# Sequence edits to a minibinder against CheW

The target was the bacterial chemotaxis protein CheW.

Target sequence: MNDKIARYMLFNCGERRYAVDVEAVDEISEMLAEHLIPDSPRFLRGVVNIHGKIAALLDLSMYLGTGQVKNGRNLLLLKIPETCLALIVTQMERIIFDDDIIASDPGSSEFEKAVLTLADGRVSLLELNSLVLSIEKALAL

Starting binder sequence: MTFEEVVEKAKEKGIDISEMTPAEFIRFAKKEVGDDSKELAEVLKEYYKSIEKEISYSDFFLAMALAGLPQEVYEEFLQ

Structure prediction before any mutation:
């Protein structure tokens, strides 16, 4: 990796910090999603139309069991082959470069590709392919 | 192309569609049917009918969204 190359987009879901590869970011928009699931937890809260793209809307905090995103401010539309998925984001942070990364440790779950250590703390790098596959299987029940 | 023809195409490739997730079938059907949105929507309606005891309409619609269908397919499907 070249130190001058943009590497990851950082954001928050609830109080947790996450990262995705910048090349996996299609579009960032304002929150448009409706809250839905009054009787049981539903990590896919619905669908959202982001400038003509209809995407499944994921509450990552619900899916990972760390809560529910209550104050989502943005939708992060992901660029994943043959998949149209958006995340509910509490707050977008910033883009980081290779030289911003002090350390990278293996992730602790199939959905965490790595844990990155930055000057201002740690961030969970998502394993998007595993996440998508898991969600697809959850809809097969 | 009909739902039955899509199933036959899967069988020719050794694929049992009952072992696919709905999103996997939807992606497969999108590839086999191609650009005809009306034709694809009809295939997906028949597919939903074949599994409707196992998946809610809402969850099927979410699988369609997850698979990234063109807006025109949704317009045809929702009739």
């Amino acid at each position: 990796m070249n130190d001058k190359i943009a590497r990851y987009m950082l954001f928050n879901c609830g109080e947790r910090r996450y990262a995705v590869d910048v090349e996996a970011v299609d579009e960032i928009s304002e929150m448009l999603a409706e809250h839905l699931i009054p009787d049981s937890p539903r990590f896919l809260r619905g669908v959202v139309n982001i400038h003509g793209k209809i995407a499944a809307l994921l509450d990552l905090s619900m899916y990972l069991g760390t809560g529910q995103v209550k104050n989502g401010r943005n939708l992060l539309l992901l660029k994943i082959p043959e998949t149209c998925l958006a995340l509910i984001v509490t707050q977008m942070e910033r883009i980081i470069f290779d030289d911003d990364i002090i350390a990278s440790d293996p992730g602790s779950s199939e959905f965490e590709k790595a844990v990155l250590t930055l000057a201002d703390g740690r961030v969970s790098l998502l394993e998007l392919n595993s996440l998508v596959l898991s969600i697809e299987k959850a809809l097969a029940l | 192309m009909t739902f039955e023809e899509v199933v036959e195409k899967a069988k020719e490739k050794g694929i049992d569609i009952s072992e696919m997730t709905p999103a996997e079938f939807i992606r497969f059907a999108k590839k086999e049917v191609g650009d005809d949105s009306k034709e694809l929507a009809e295939v997906l309606k028949e597919y939903y009918k074949s599994i409707e005891k196992e998946i809610s309409y809402s969850d099927f619609f979410l699988a369609m969204a997850l698979a990234g269908l063109p807006q025109e397919v949704y317009e045809e499907f929702l009739q």

All structures and binding outcomes reported here were computed, and none was measured.

## 1. Ser37Pro

According to the structural model, the binder edit Ser37Pro left binding essentially unaffected. Neither residue at this position in helix 3 made a lasting contact with CheW, which probably explains why even a backbone-constraining proline mattered little. The starting design remained the parent, the running best on which the next edit was made.

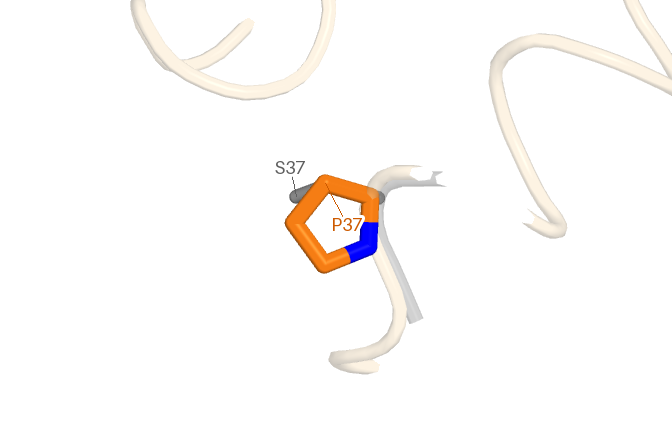
The Ser37Pro site, with the old side chain in gray and the new in orange; target residues, blue in these close-ups, are too distant to appear. These views use one predicted model apiece and draw its polar contacts as dashes; a bond that most other predictions lack is treated as absent in the text.

## 2. Asp59Asn and Leu62Glu

Our calculations indicated that Asp59Asn and Leu62Glu together strongly disfavored complex formation. Both lay in binder helix 4. Asp59 had rested against the target's Leu139; Asn59 kept that contact, hydrogen-bonded to the Leu139 backbone and reached Pro41. Leu62 had contacted the target's Leu44, Gly46 and Leu139, to which Glu62 added Ile37, Ser40 and a hydrogen bond to the Gly46 backbone.

The cost of placing a carboxylate among nonpolar side chains may have outweighed these additions, although this step could not separate the edits. Both were discarded.

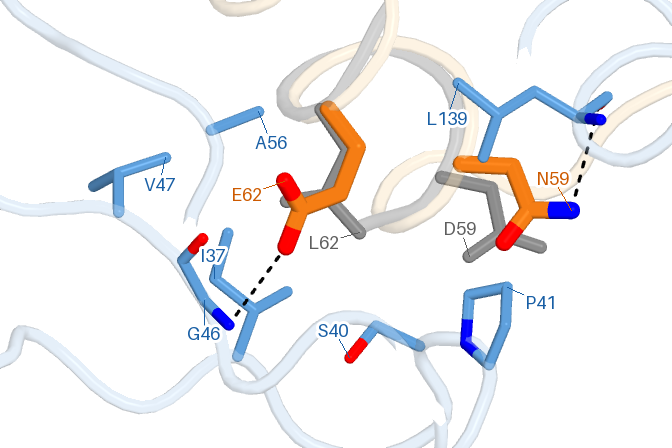
Asp59Asn and Leu62Glu with target residues Ile37, Ser40, Pro41, Gly46, Val47, Ala56 and Leu139.

## 3. Ala65Ser

It would seem that Ala65Ser left the predicted affinity much lower. Alanine and serine at this helix 4 position both touched the target's Ala56, so the contacts alone did not explain the loss. Plausibly, the hydroxyl was shielded from water without finding a hydrogen-bonding partner. The parent kept Ala65.

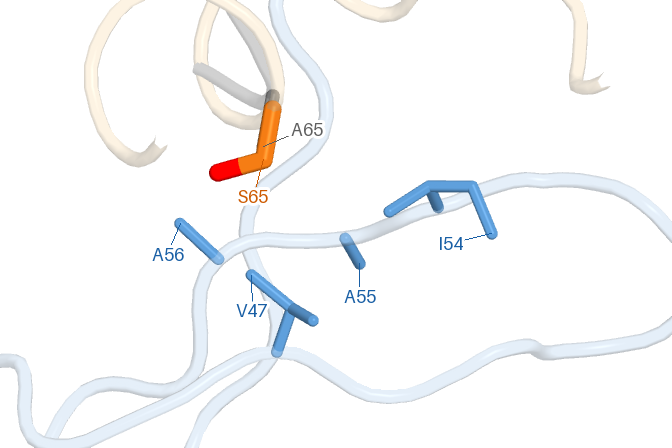
Ala65Ser with target residues Val47, Ile54, Ala55 and Ala56.

## 4. Ala65Arg and Leu66Phe

According to the structural model, Ala65Arg combined with Leu66Phe sharply decreased binding. In the parent, Ala65 met the target's Ala56, while Leu66 lay against Ala56, Thr83, Leu85 and Glu136 and formed a main-chain hydrogen bond with Cys84. The variant could not be placed reliably on CheW, so its contacts were unknown. Either larger side chain might have crowded this close-fitting stretch of helix 4. Neither edit was kept.

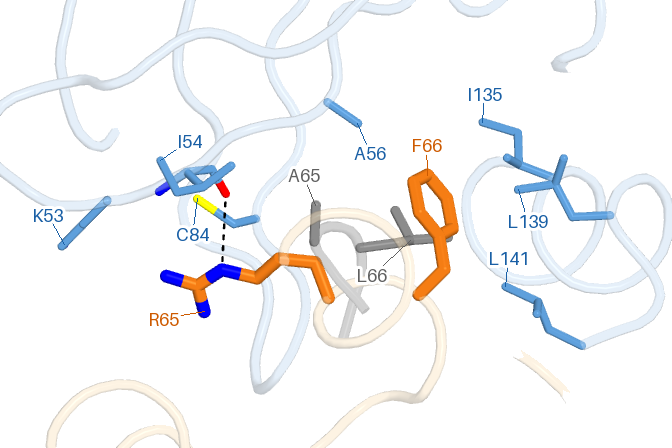
Ala65Arg and Leu66Phe with target residues including Ile54, Ala56, Cys84, Ile135 and Leu139.

## 5. Ile15Leu

Our calculations indicated that Ile15Leu was roughly neutral toward complex formation. The edit exchanged one hydrophobic isomer for another in a binder loop, and neither engaged the target consistently. The parent was unchanged.

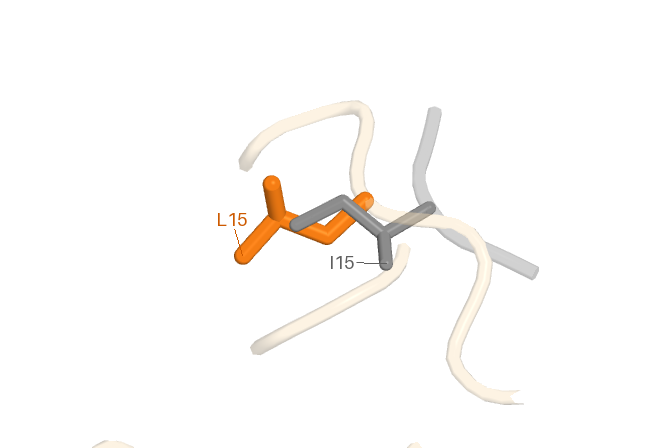
The Ile15Leu site, with no target residue near enough to be drawn.

## 6. Pro22Asp and Leu66Ile

It would seem that Pro22Asp and Leu66Ile together left the modelled affinity far lower. Pro22, in binder helix 2, had leaned on the target's Ala140, and Leu66 had supplied nonpolar packing and the main-chain bond to the target's Cys84. No dependable binding arrangement emerged for the variant. Aspartate brought charge to a nonpolar contact, and isoleucine branches next to the backbone, which suits a helix less well. Either could have been responsible, and both were dropped.

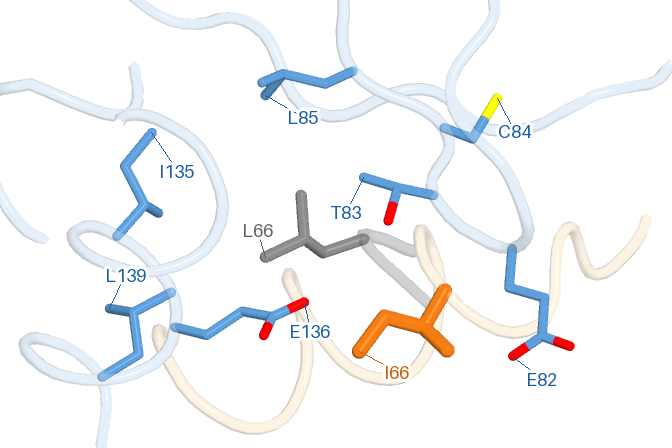
Leu66Ile with target residues including Thr83, Cys84, Leu85, Ile135 and Glu136.

## 7. Leu62Ser

According to the structural model, Leu62Ser decreased binding. Serine retained the contact with the target's Leu139 and touched Pro41, but gave up Leu44 and Gly46. The binder's Phe61 also lost the target's Val47, while the binder's Ser58 gained a hydrogen bond to the backbone of the target's Asp39. A short polar side chain apparently could not fill the hydrophobic space that leucine had occupied. Leu62 was retained.

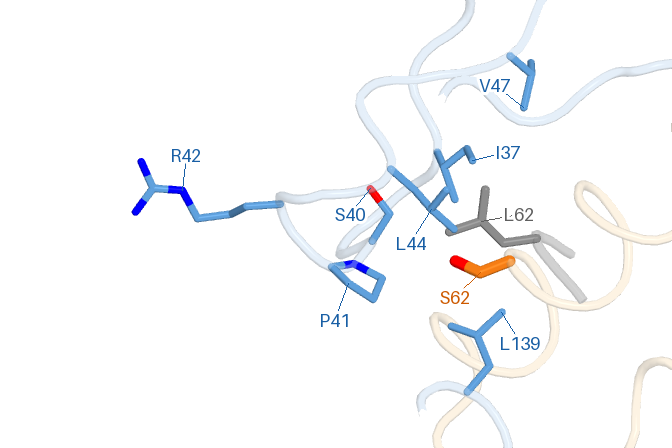
Leu62Ser with target residues including Ile37, Ser40, Pro41, Leu44, Val47 and Leu139.

## 8. Lys31Arg

Our calculations indicated that Lys31Arg favored complex formation. Lys31, in binder helix 2, had made no persistent contact with CheW, whereas Arg31 lay against the target's Glu82 and formed a salt bridge with it. Since both residues are positive, the gain probably came from arginine's longer reach and its guanidinium group, which pairs well with a carboxylate. This variant became the parent.

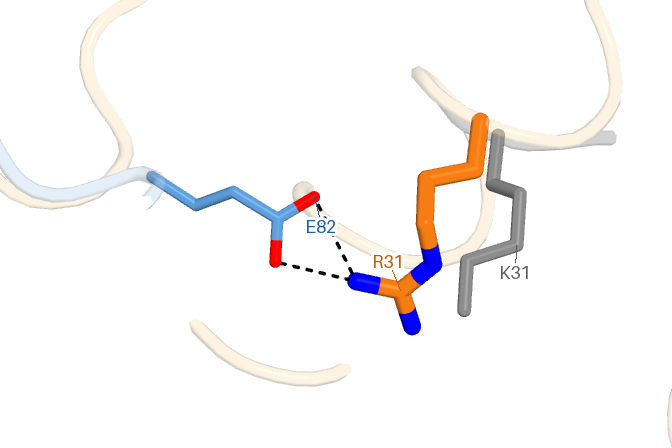
Lys31Arg with target residue Glu82.

## 9. Tyr74Phe

It would seem that Tyr74Phe left the predicted affinity about where it was. Either ring, projecting from binder helix 5, met the target's Ile54, suggesting that the hydroxyl contributed little. Elsewhere, the binder's Gln71 gained a hydrogen bond to the target's Asn49, and the binder's Thr21 lost touch with the target's Lys137. The edit was not carried forward.

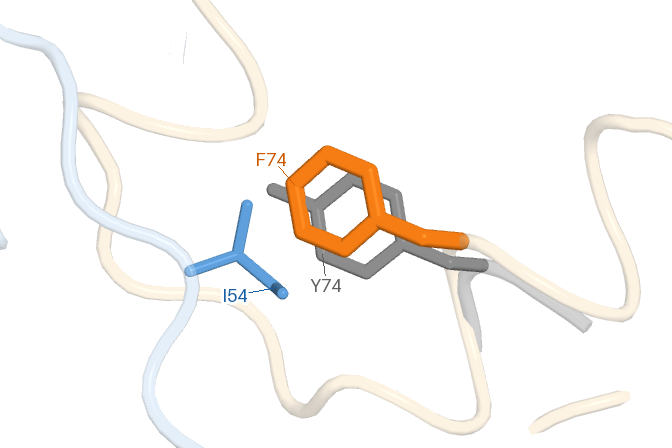
Tyr74Phe with target residue Ile54.

## 10. Phe61Val

According to the structural model, Phe61Val greatly decreased binding. In the current parent, Phe61 extended from helix 4 to the target's Ile37 and Val47; valine only grazed Ile37. The binder's Glu54 also lost contact with the target's Leu141. Hydrophobic character alone was apparently insufficient without the reach and broad face of the ring. The parent kept Phe61.

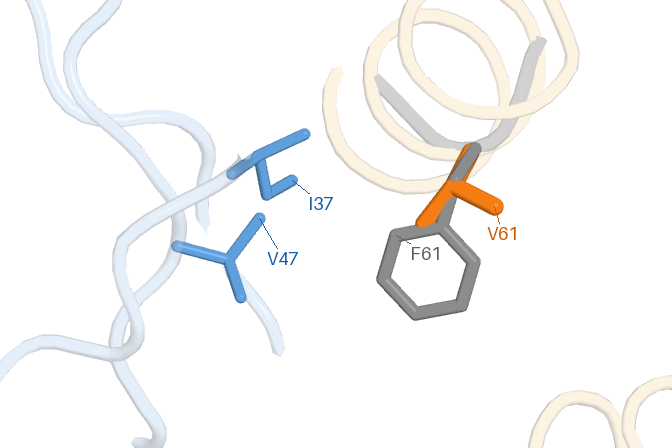
Phe61Val with target residues Ile37 and Val47.

## 11. Leu62Val

Our calculations indicated that Leu62Val disfavored complex formation. Leu62 in this parent spanned the target's Ile37, Ser40, Leu44, Gly46 and Leu139, of which valine kept only Leu44 and Leu139. New contacts from the binder's Ala65 to the target's Val47, Ile54 and Ala55 did not compensate. Taken with the serine result, this suggested that the site needed leucine's length as well as its nonpolar character. The edit was rejected.

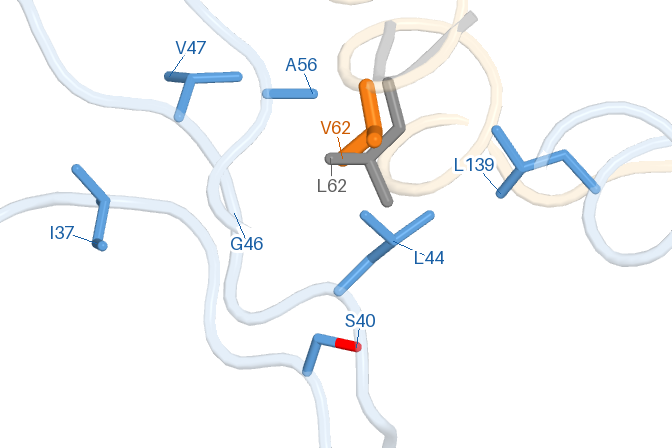
Leu62Val with target residues Ile37, Ser40, Leu44, Gly46, Val47, Ala56 and Leu139.

## 12. Asp59Asn

It would seem that Asp59Asn alone left the predicted affinity higher. Asparagine preserved the contact with the target's Leu139 and added a hydrogen bond to its backbone. The amide can donate to a carbonyl oxygen, as a charged aspartate cannot, and this probably outweighed the lost contacts of binder residues Thr21 and Glu54 with target residues Ala140 and Leu141, respectively.

The variant became the parent, now carrying Arg31 and Asn59. The result also pointed to Leu62Glu as the likely liability in step 2, although the parent there had been different.

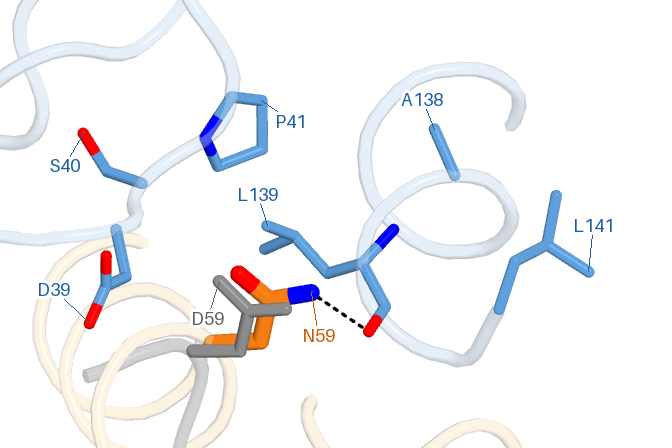
Asp59Asn with target residues Asp39, Ser40, Pro41, Ala138, Leu139 and Leu141.

## 13. Phe61Ala

According to the structural model, Phe61Ala decreased binding. Alanine kept neither of the ring's contacts with the target's Ile37 and Val47. The binder's Ile55 reached the target's Leu139, but its Thr21 lost the target's Glu136 and Lys137. The result again implied a need for the large side chain. The contacts did not explain why the penalty was milder than with valine, which had been tested on an earlier parent. Phe61 stayed.

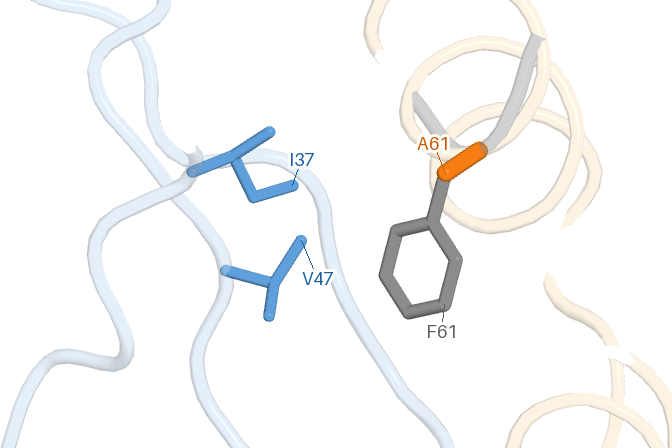
Phe61Ala with target residues Ile37 and Val47.

## 14. Ala65Phe and Leu66Asn

Our calculations indicated that Ala65Phe together with Leu66Asn strongly disfavored complex formation. Both parent residues had touched the target's Ala56, and Leu66 had also engaged Leu85, Glu136 and the Cys84 backbone. The variant's position on CheW was too uncertain for contacts to be assigned. A bulky ring may not have fitted at position 65, or a polar amide may have been unsuitable at position 66. Both edits were discarded.

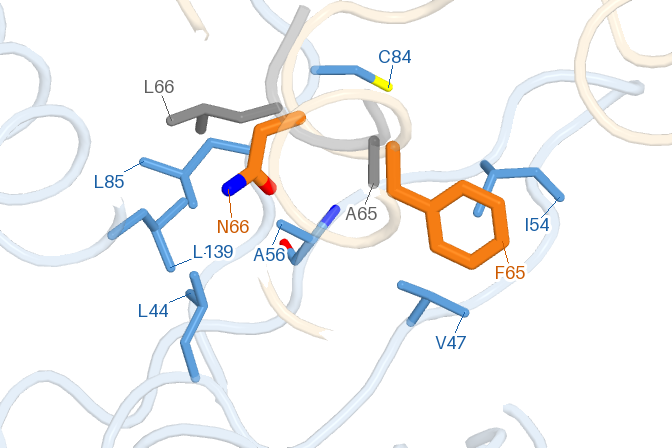
Ala65Phe and Leu66Asn, superimposed on the parent's pose, with target residues including Val47, Ile54, Ala56, Cys84 and Leu85.

## 15. Arg31Phe

It would seem that Arg31Phe left the computed affinity lower. The salt bridge to the target's Glu82 disappeared, and the uncharged ring found no stable partner on CheW. As neither lysine nor phenylalanine had engaged Glu82, the position appeared to reward arginine's combination of charge and geometry. Arg31 was retained.

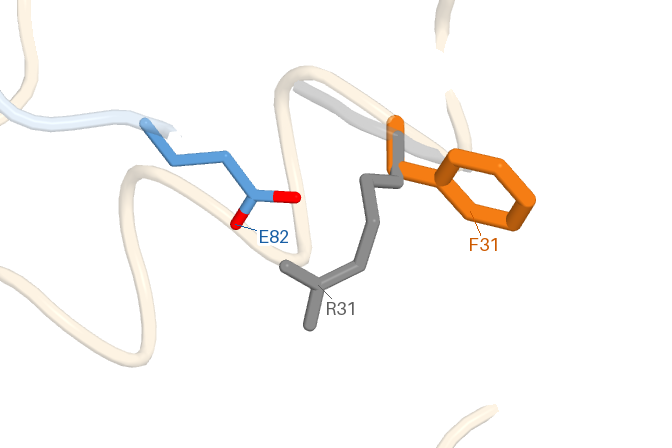
Arg31Phe with target residue Glu82.

## 16. Arg27Tyr

According to the structural model, Arg27Tyr decreased binding by a wide margin. From binder helix 2, Arg27 had hydrogen-bonded to the target's Thr83 and Glu82 backbone and formed a salt bridge with Glu136. Tyrosine merely rested against Glu82. The binder's Arg31 also lost its salt bridge to that glutamate, and its Leu62 lost the target's Ile37. Arg27 thus seemed to organize a polar network that a neutral ring could not sustain. The parent was kept.

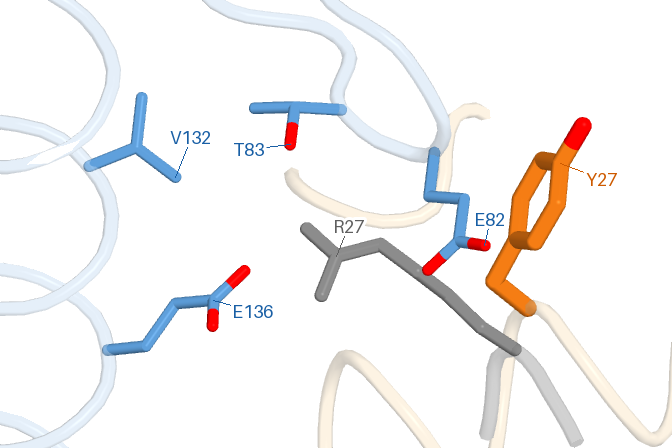
Arg27Tyr with target residues Glu82, Thr83, Val132 and Glu136.

## 17. Glu24Gln and Ala63Ser

Our calculations indicated that Glu24Gln and Ala63Ser together favored complex formation. Glu24, in binder helix 2, had held a negative charge near the target's Glu136; neutral Gln24 only brushed Leu133 and Glu136. In helix 4, Ser63 made the same marginal contact with the target's Leu139 as alanine had. Relief of charge repulsion was a plausible explanation, but neither edit was tested alone, so neither could be credited. Both were carried forward.

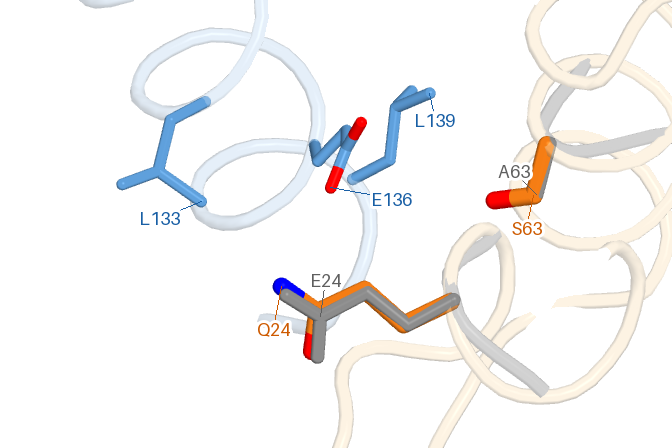
Glu24Gln and Ala63Ser with target residues Leu133, Glu136 and Leu139.

## Final design and the preferences of CheW

The best design was that of step 17, which combined Glu24Gln, Lys31Arg, Asp59Asn and Ala63Ser. It was predicted to bind far better than the starting design, and its interface was modelled with confidence.

Final binder sequence: MTFEEVVEKAKEKGIDISEMTPAQFIRFAKREVGDDSKELAEVLKEYYKSIEKEISYSNFFLSMALAGLPQEVYEEFLQ

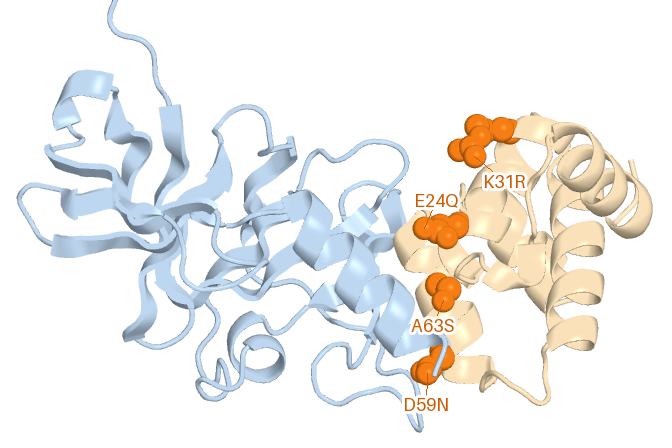
The final complex, with CheW in pale blue, the binder in pale orange and the side chains that differ from the start as orange spheres.

The predictions favored a closely fitted, nonpolar face on binder helix 4. Phenylalanine was preferred at position 61, against the target's Ile37, and leucine at position 62, among the target's Ile37, Ser40, Leu44 and Leu139. Position 65, facing the target's Ala56, preferred alanine even to serine. Leu66, beside the target's Leu85 and hydrogen-bonded to Cys84 through the main chain, also appeared worth preserving, although it was only replaced in paired edits. At the edge of this face, position 59 favored an amide able to bond to the target's Leu139 backbone, while either tyrosine or phenylalanine served at position 74, against the target's Ile54.

On binder helix 2, the predictions favored arginines at positions 27 and 31 to complement the target's acidic Glu136 and Glu82. A neutral residue at position 24 was compatible with this arrangement and may have helped. Overall, the calculations argued against shortening the hydrophobic side chains at 61 and 62, introducing polar or charged groups into the nonpolar patch, adding bulk at 65 and 66 together, and exchanging either arginine for an aromatic ring.